Target, the virulence factor domain-containing protein from Rhodobacterales: MSDLTLLCWRDIPAQIIVGKGRKAIKIQLSDKFEKAIDRCAMKANLKDSDSYLGEWKKLVFKHSESTDKEAAEKESDRLEQKFDAKTLKLYVDNDGWTPIQFK

Starting nanobody, numbered sequentially along the chain: QVQLVESGGGLVQAGGSLRLSCAASGSTISHRAVGWYRQAPGKERELVAAIGGRSGLTYYADSVKGRFTISRDNAKNTVYLQMNSLKPEDTAVYYCAALDPEELSVYWGQGTQVTVSS

Computed backbone of the complex, before any changes:
């Protein structure tokens, strides 16, 4: 089993990394995710470096797919489908954190 | 690895203008968030302006709104801070910083001194 890592700003994902080192499979999610992150960051009145740059985090999981590439592609499809425009707006309205209705 | 080099600082009289440059090497910053920070002696470093990566959204501290403009030139791998109507209160060392999302780290430049005389 290999590590699957989500690079997130608060609870909004931006990138998927599967495996380690230079052989890791990396998928940048579509631009709607970064746009949502930046809207949240601008609303938060970024008054110091820790308010914006310090909210990035990695979430690490194990996957049991047959290949790292297949795992990355499945997670990308899941996230792209999960975060439609309506859902992203709810995350932005909740300052980048998972809305209570999804917890 | 990303290396950032600031330039364009100097001594200028109040009411004058300067343009700071943040040139990147080692990797592109065309899709990375970049911020300009400043630190005056005895004060905490503060964010002055920022530009989002893919979004292109900009932020300005209230103290510089209408006077400063952040911009990006992807062909030159460079972010600029145009500073107009400078005041003595703008005197500080100015730093650019870029986020590396894969390493969860901030890359800082060395800083460039801006001094605004009365």
């Amino acid at each position: 089993m290999s590590d699957l890592t989500l690079l997130c700003w608060r609870d909004i994902p931006a990138q998927i990394i599967v495996g380690k080192g230079r052989k890791a499979i990396k998928i940048q999610l579509s631009d709607k995710f970064e746009k949502a992150i930046d809207r949240c960051a601008m609303k938060a009145n970024l008054k110091d470096s820790d308010s914006y740059l310090g909210e990035w985090k990695k979430l690490v999981f194990k996957h049991s797919e047959s290949t790292d590439k297949e795992a990355a592609e499945k997670e990308s499809d899941r996230l792209e489908q999960k975060f439609d425009a309506k859902t992203l707006k709810l995350y932005v309205d909740n300052d980048g954190w998972t809305p209570i209705q999804f917890k | 690895q990303v290396q950032l080099v600031e330039s364009g600082g100097g001594l200028v009289q109040a009411g004058g203008s300067l343009r700071l440059s943040c040139a990147a090497s080692g990797s592109t910053i065309s899709h990375r968030a970049v911020g300009w920070y400043r630190q005056a002696p005895g004060k905490e470093r503060e964010l002055v302006a920022a530009i989002g990566g893919r979004s292109g959204l900009t932020y300005y501290a209230d103290s510089v709104k209408g006077r400063f403009t952040i911009s990006r030139d992807n062909a030159k791998n460079t972010v600029y801070l145009q500073m107009n109507s400078l005041k003595p209160e703008d005197t500080a060392v100015y730093y650019c910083a870029a986020l590396d999302p894969e390493e969860l780290s901030v890359y800082w430049g060395q800083g460039t001194q801006v001094t605004v005389s009365s």

All structures and binding effects here were computed, not measured, and may be mistaken.

## Variant 1: L57R+P101R

Variant L57R+P101R behaved in the predictions as a poorer binder than the starting nanobody, which served as the first template. The substitutions put long, positively charged side chains into CDR2 and CDR3. Neither design could be placed reliably on the target, so no contact explained the decline.

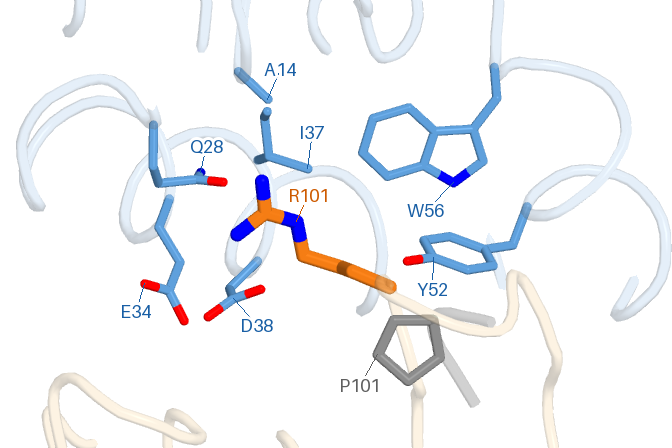
P101R with the earlier binder overlaid on the new pose, old side chain in gray, new in orange, and target residues including Glu34, Asp38 and Trp56 in blue. In every panel, a dashed line is a polar contact in that particular model; the description keeps to bonds found in a majority of the models.

## Variant 2: R54Y+Y59R

The complex with the binder bearing R54Y+Y59R was predicted to be looser than with the template. Exchanging the arginine and tyrosine preserved the net charge of CDR2 but moved it along the loop. The binding geometry remained uncertain, and the template was kept.

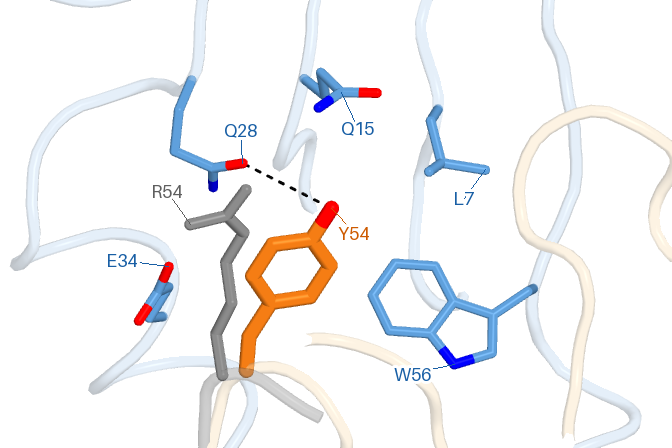
R54Y near target Gln28, Glu34 and Trp56, with the earlier binder overlaid on the new pose.

## Variant 3: L57I+L104P

L57I+L104P made predicted binding weaker. Isoleucine branches closer to the backbone than leucine, and proline restricts the backbone itself, so CDR2 and CDR3 may both have lost some freedom. Without a dependable model of either complex, the cause stayed open.

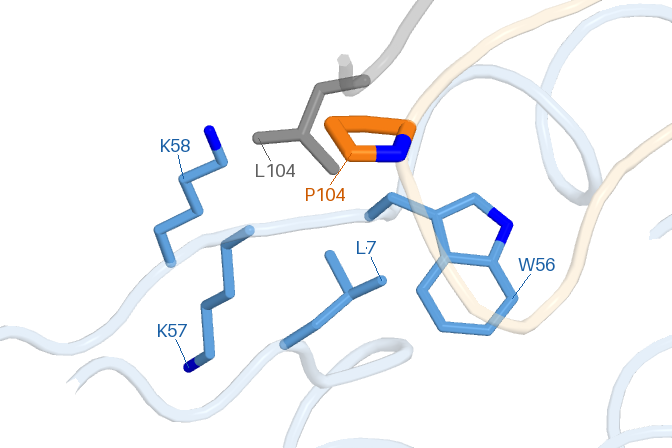
L104P with target Leu7, Trp56, Lys57 and Lys58.

## Variant 4: L104Y

Variant L104Y was modelled as a compromised binder. As a lone substitution, it showed that tyrosine was less favorable than leucine at this CDR3 position, although there were no trustworthy contacts to say why.

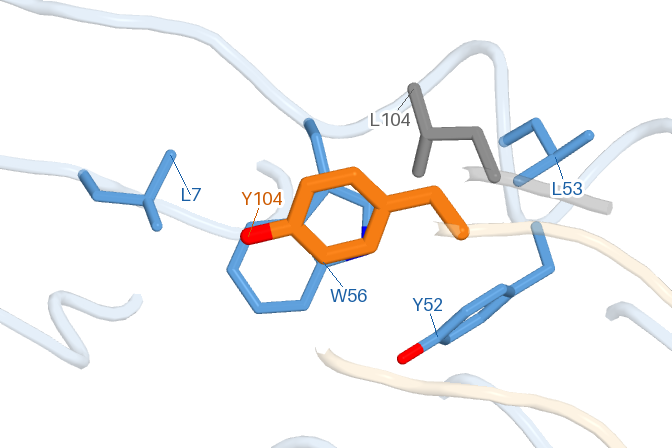
L104Y near target Tyr52, Leu53 and Trp56, with the earlier binder overlaid on the new pose.

## Variant 5: L57R

With L57R alone, the complex was expected to be looser than with the template. Arginine at this CDR2 position was therefore unfavorable even without P101R. The binder again found no clear placement, and the starting sequence remained the template.

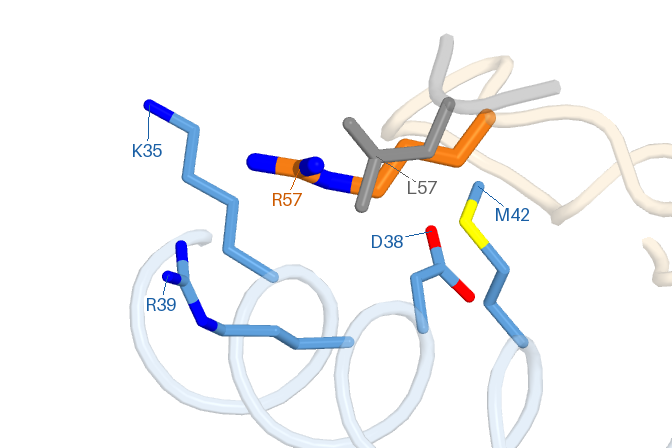
L57R with target Lys35, Asp38, Arg39 and Met42.

## Variant 6: Y59F+L104N

Y59F+L104N made predicted binding stronger and gave the binder a credible position on the target. In CDR2, Phe59 lay against the target's helical residues Asp38, Arg39 and Met42, while Asn104 in CDR3 only grazed target Leu53.

Removing the tyrosine hydroxyl may have suited a surface formed by methionine and the carbon portions of charged side chains. The substitutions came together, however, so neither could take sole credit. This variant became the template.

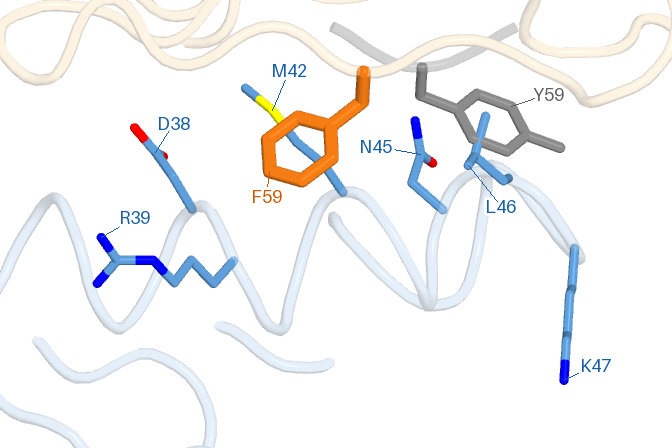
Y59F with target Asp38, Arg39, Met42 and Leu46.

## Variant 7: G53S

Variant G53S behaved as a severely compromised binder in the predictions. In the template, the backbone of CDR2 Gly53 formed a hydrogen bond to target Glu34; with serine, the binder had no reliable placement. Serine has the same backbone groups, so the problem may have been a lack of room or a loop conformation that favors glycine.

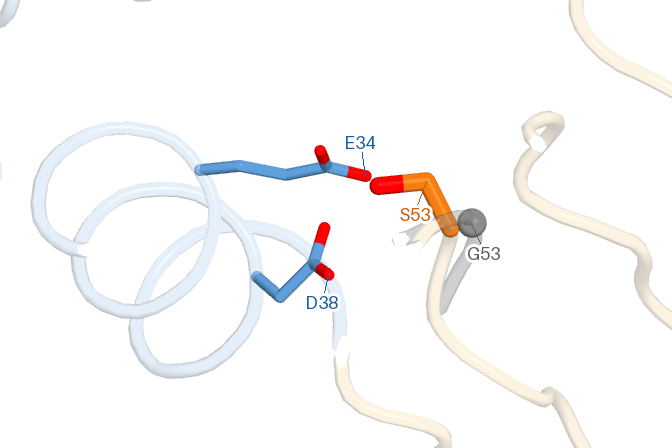
G53S beside target Glu34 and Asp38, with the variant overlaid on the template's pose.

## Variant 8: A33V+F59E

The complex bearing A33V+F59E was predicted to be far looser than the template's. Ala33 in CDR1 had brushed target Met42, and the binder's Phe59 had rested on target Asp38, Arg39 and Met42. No convincing arrangement survived. Glutamate plausibly sacrificed ring packing while bringing a like charge near Asp38, though valine may also have contributed.

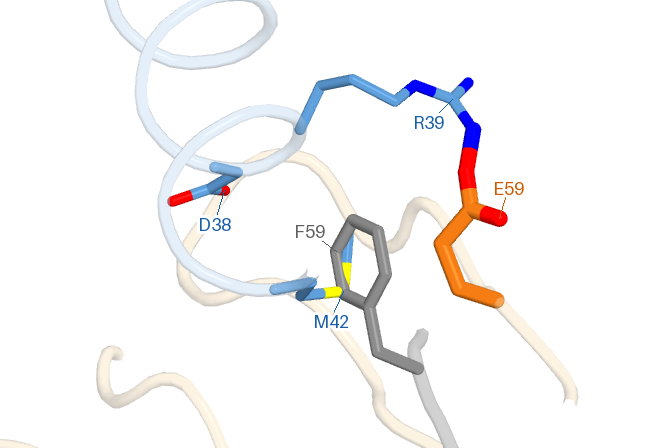
F59E with target Asp38, Arg39 and Met42.

## Variant 9: F59L+E102D

F59L+E102D made computed binding much weaker and left the complex poorly defined. Both substitutions were conservative, but leucine lacks the flat ring that Phe59 had laid on the target helix. Aspartate is also shorter than CDR3 Glu102, which had formed a salt bridge with target Lys26. Shape, reach or both may have mattered.

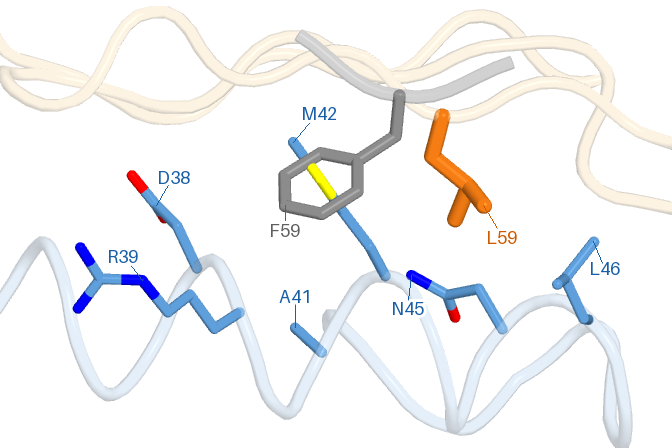
F59L with target Asp38, Arg39, Met42 and Leu46.

## Variant 10: L57W+F59K

Variant L57W+F59K was modelled as a far poorer binder. In the template, CDR2 residues Leu57 and Phe59 both leaned on target Arg39, whereas the variant's contacts could not be assigned. Tryptophan may have been too bulky, and lysine would have replaced an aromatic surface with a positive charge close to that arginine.

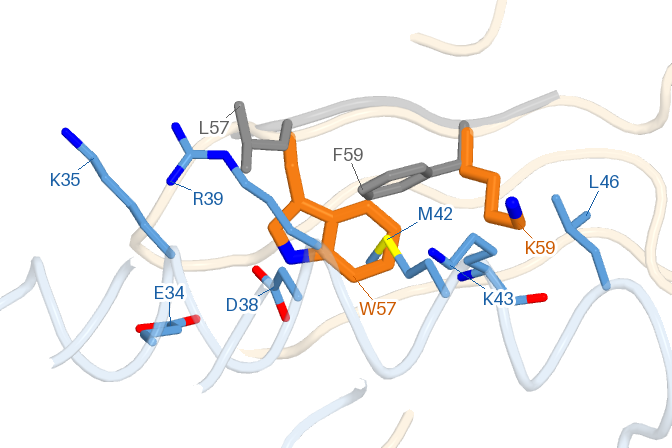
L57W+F59K near target Asp38, Arg39 and Met42, overlaid on the template's pose.

## Variant 11: R54M+S105N

With R54M+S105N, the predicted complex was much looser, and its geometry was uncertain. Arg54 in CDR2 had packed against target Gln28 and Glu34, holding the latter through both a salt bridge and a backbone hydrogen bond. Ser105 in CDR3 had only skimmed target Leu53. Methionine cannot form a salt bridge, which made R54M the likelier cause, although it was not tested alone.

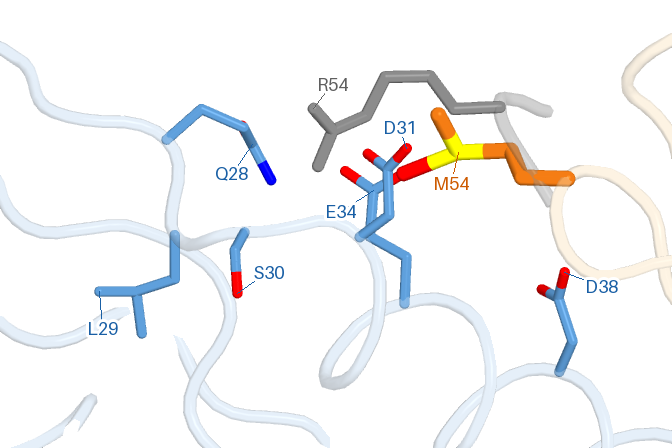
R54M with target Gln28, Asp31 and Glu34.

## Variant 12: S55Y+V106G

S55Y+V106G made predicted binding far weaker, with no dependable interface remaining. Ser55 in CDR2 had sat against target Lys35 and hydrogen-bonded to Asp38, while Val106 in CDR3 had contacted target Leu53. Tyrosine probably could not put its hydroxyl where serine's had been, and glycine may have made CDR3 too flexible.

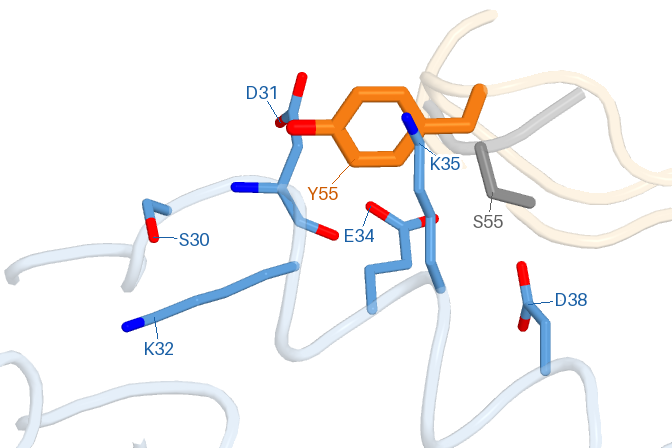
S55Y near target Glu34, Lys35 and Asp38, overlaid on the template's pose.

## Variant 13: L57I+F59Y

Variant L57I+F59Y behaved in the modelling as a greatly weakened binder. The packing of Leu57 on target Arg39, and of Phe59 on target Asp38, Arg39 and Met42, gave way to an unresolved complex. This fitted the idea that a hydroxyl was unwelcome at binder position 59, but the altered branching at position 57 could also have been responsible.

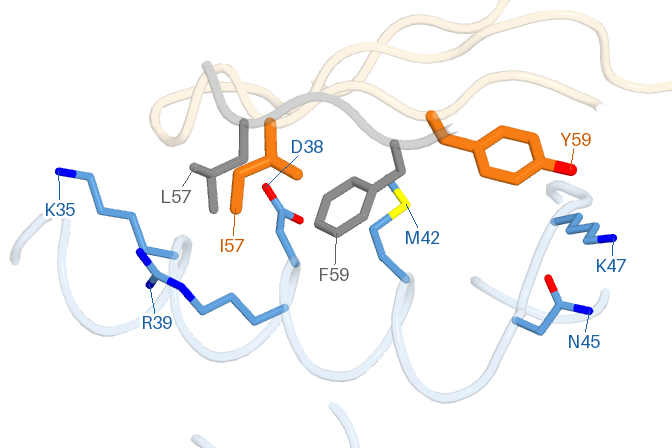
L57I+F59Y with target Lys35, Asp38, Arg39 and Met42.

## Variant 14: G52D+S55N

The complex bearing G52D+S55N was expected to be far looser than the template's. Gly52 in CDR2 had lain just within reach of target Asp38 and Met42, and the binder's Ser55 had hydrogen-bonded to the same aspartate. The variant could not be positioned with confidence. Its new carboxylate may have repelled Asp38, while asparagine may have disturbed the hydrogen bond.

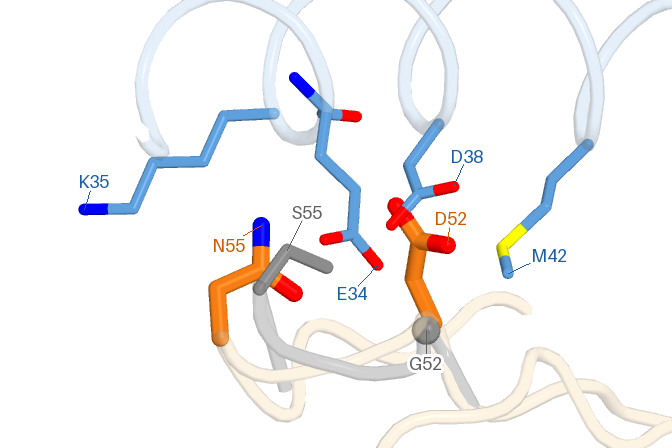
G52D+S55N near target Glu34, Lys35, Asp38 and Met42, overlaid on the template's pose.

## Variant 15: A33V+F59I

A33V+F59I made modelled binding much weaker. Both original residues had touched target Met42, Ala33 only lightly, and no clear placement remained. Isoleucine kept binder position 59 nonpolar, suggesting that hydrophobicity alone could not replace the ring. As in variant 8, the accompanying A33V prevented a firm conclusion.

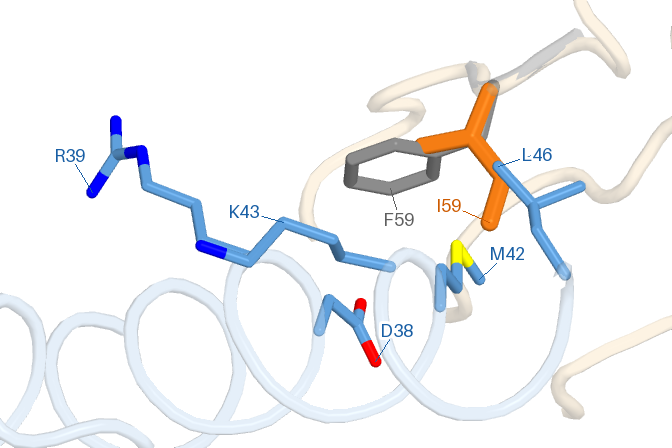
F59I near target Asp38, Arg39 and Met42, overlaid on the template's pose.

## Variant 16: A33L+S105K

Variant A33L+S105K behaved as an improved binder in the predictions and became the template. Where Ala33 had merely brushed target Met42, Leu33 reached target Leu46 and Tyr52. Lys105, like the serine before it, made only marginal contact with target Leu53. Better filling of a hydrophobic patch was thus a plausible explanation, though neither substitution was isolated.

The interface also shifted elsewhere. Binder Ser55 gained packing and a backbone hydrogen bond with target Glu34, and binder Leu57 picked up target Met42. In exchange, the binder's Tyr37 lost its hydrogen bond to target Asn45, its Leu47 lost contact with that residue, and its Ala50 no longer packed against target Met42.

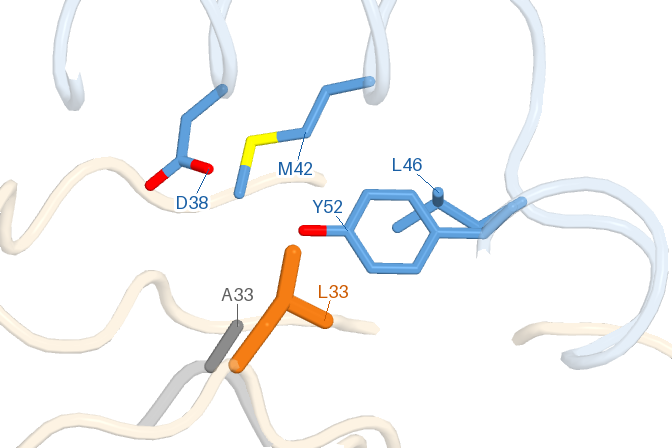
A33L with target Asp38, Met42, Leu46 and Tyr52.

## Variant 17: S55T+L99Y

With S55T+L99Y, the complex was predicted to be far looser than with the new template. Binder Ser55 had nestled among target Glu34, Lys35 and Asp38, hydrogen-bonding to both acidic residues, and CDR3 Leu99 had rested on target Ser49 and Tyr52. The variant had no reliable binding geometry. Both substitutions added bulk, so crowding at either site was possible.

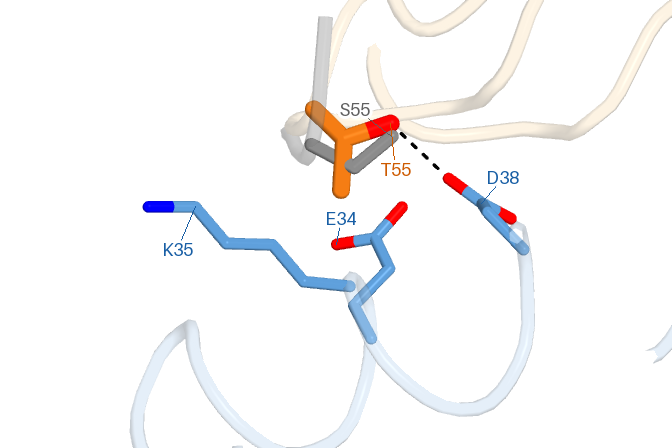
S55T with target Glu34, Lys35 and Asp38.

## Variant 18: V106A

V106A made predicted binding much stronger and was carried into the template. Val106 in CDR3 had packed against target Ser49 and Leu53, whereas alanine scarcely reached them. Reduced contact did not itself explain so large a gain. The smaller side chain may have relieved crowding or let the loop settle more favorably.

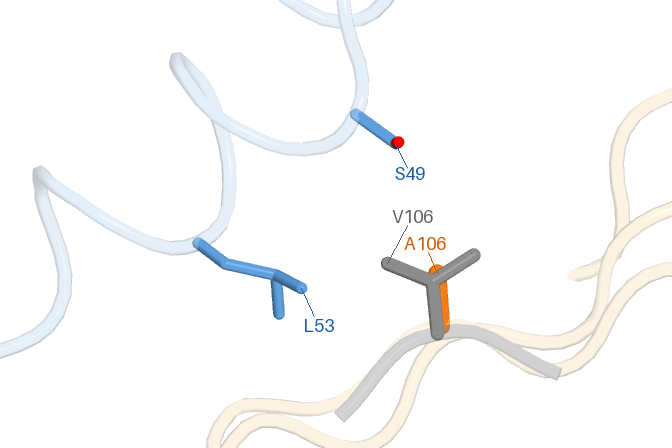
V106A with target Ser49 and Leu53.

## Variant 19: G52D

Variant G52D was modelled as a severely compromised binder and was not kept. The light contacts of Gly52 with target Asp38 and Met42 gave way to an uncertain placement. Unlike variant 14, this one isolated the aspartate, which probably added both bulk and negative charge too close to the target's Asp38.

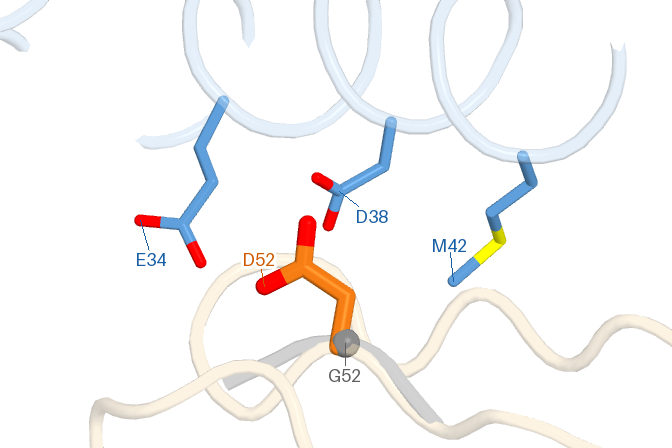
G52D near target Glu34, Asp38 and Met42, overlaid on the template's pose.

## The resulting design

The best design was variant 18, which carried A33L+Y59F+L104N+S105K+V106A relative to the start. Its predicted binding was far better than the starting nanobody's, although the interface was modelled with only moderate confidence.

Final sequence: QVQLVESGGGLVQAGGSLRLSCAASGSTISHRLVGWYRQAPGKERELVAAIGGRSGLTFYADSVKGRFTISRDNAKNTVYLQMNSLKPEDTAVYYCAALDPEENKAYWGQGTQVTVSS

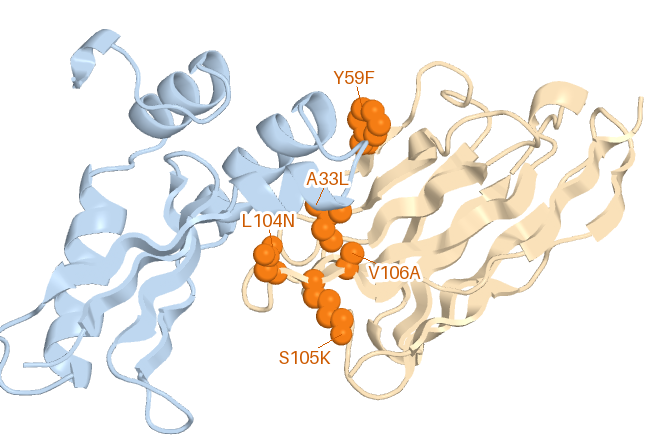
The whole final complex, with the target in pale blue, the binder in pale orange and side chains that differ from the start as orange spheres.

## What the predictions favored

CDR2 carried much of the modelled interface, along the target's helical surface from Glu34 to Met42. The predictions favored a positive Arg54 to pair with target Glu34 and a small, polar Ser55 to hydrogen-bond with target Glu34 and Asp38. Beside them, nonpolar Leu57 covered target Lys35, Arg39 and Met42, and Phe59 ended up resting on Met42. Every variant that replaced Phe59 fared far worse, though each carried a second substitution.

Elsewhere, the favored contacts were largely hydrophobic. Binder Leu33 and framework Leu47 met target Leu46, whose backbone hydrogen-bonded to framework Tyr37. In CDR3, Leu99 lay on target Tyr52 and Pro101 on target Trp56, while acidic Glu102 paired with target Lys26.

The clearest preferences came from single substitutions in the binder: alanine over valine at 106, glycine over aspartate at 52, and glycine over serine at 53. In the starting background, arginine at 57 and tyrosine at 104 were also disfavored. More tentatively, the predictions for paired substitutions argued against removing the charge at 54, enlarging 55 or 99, shortening 102, or putting a charged or aliphatic side chain at 59.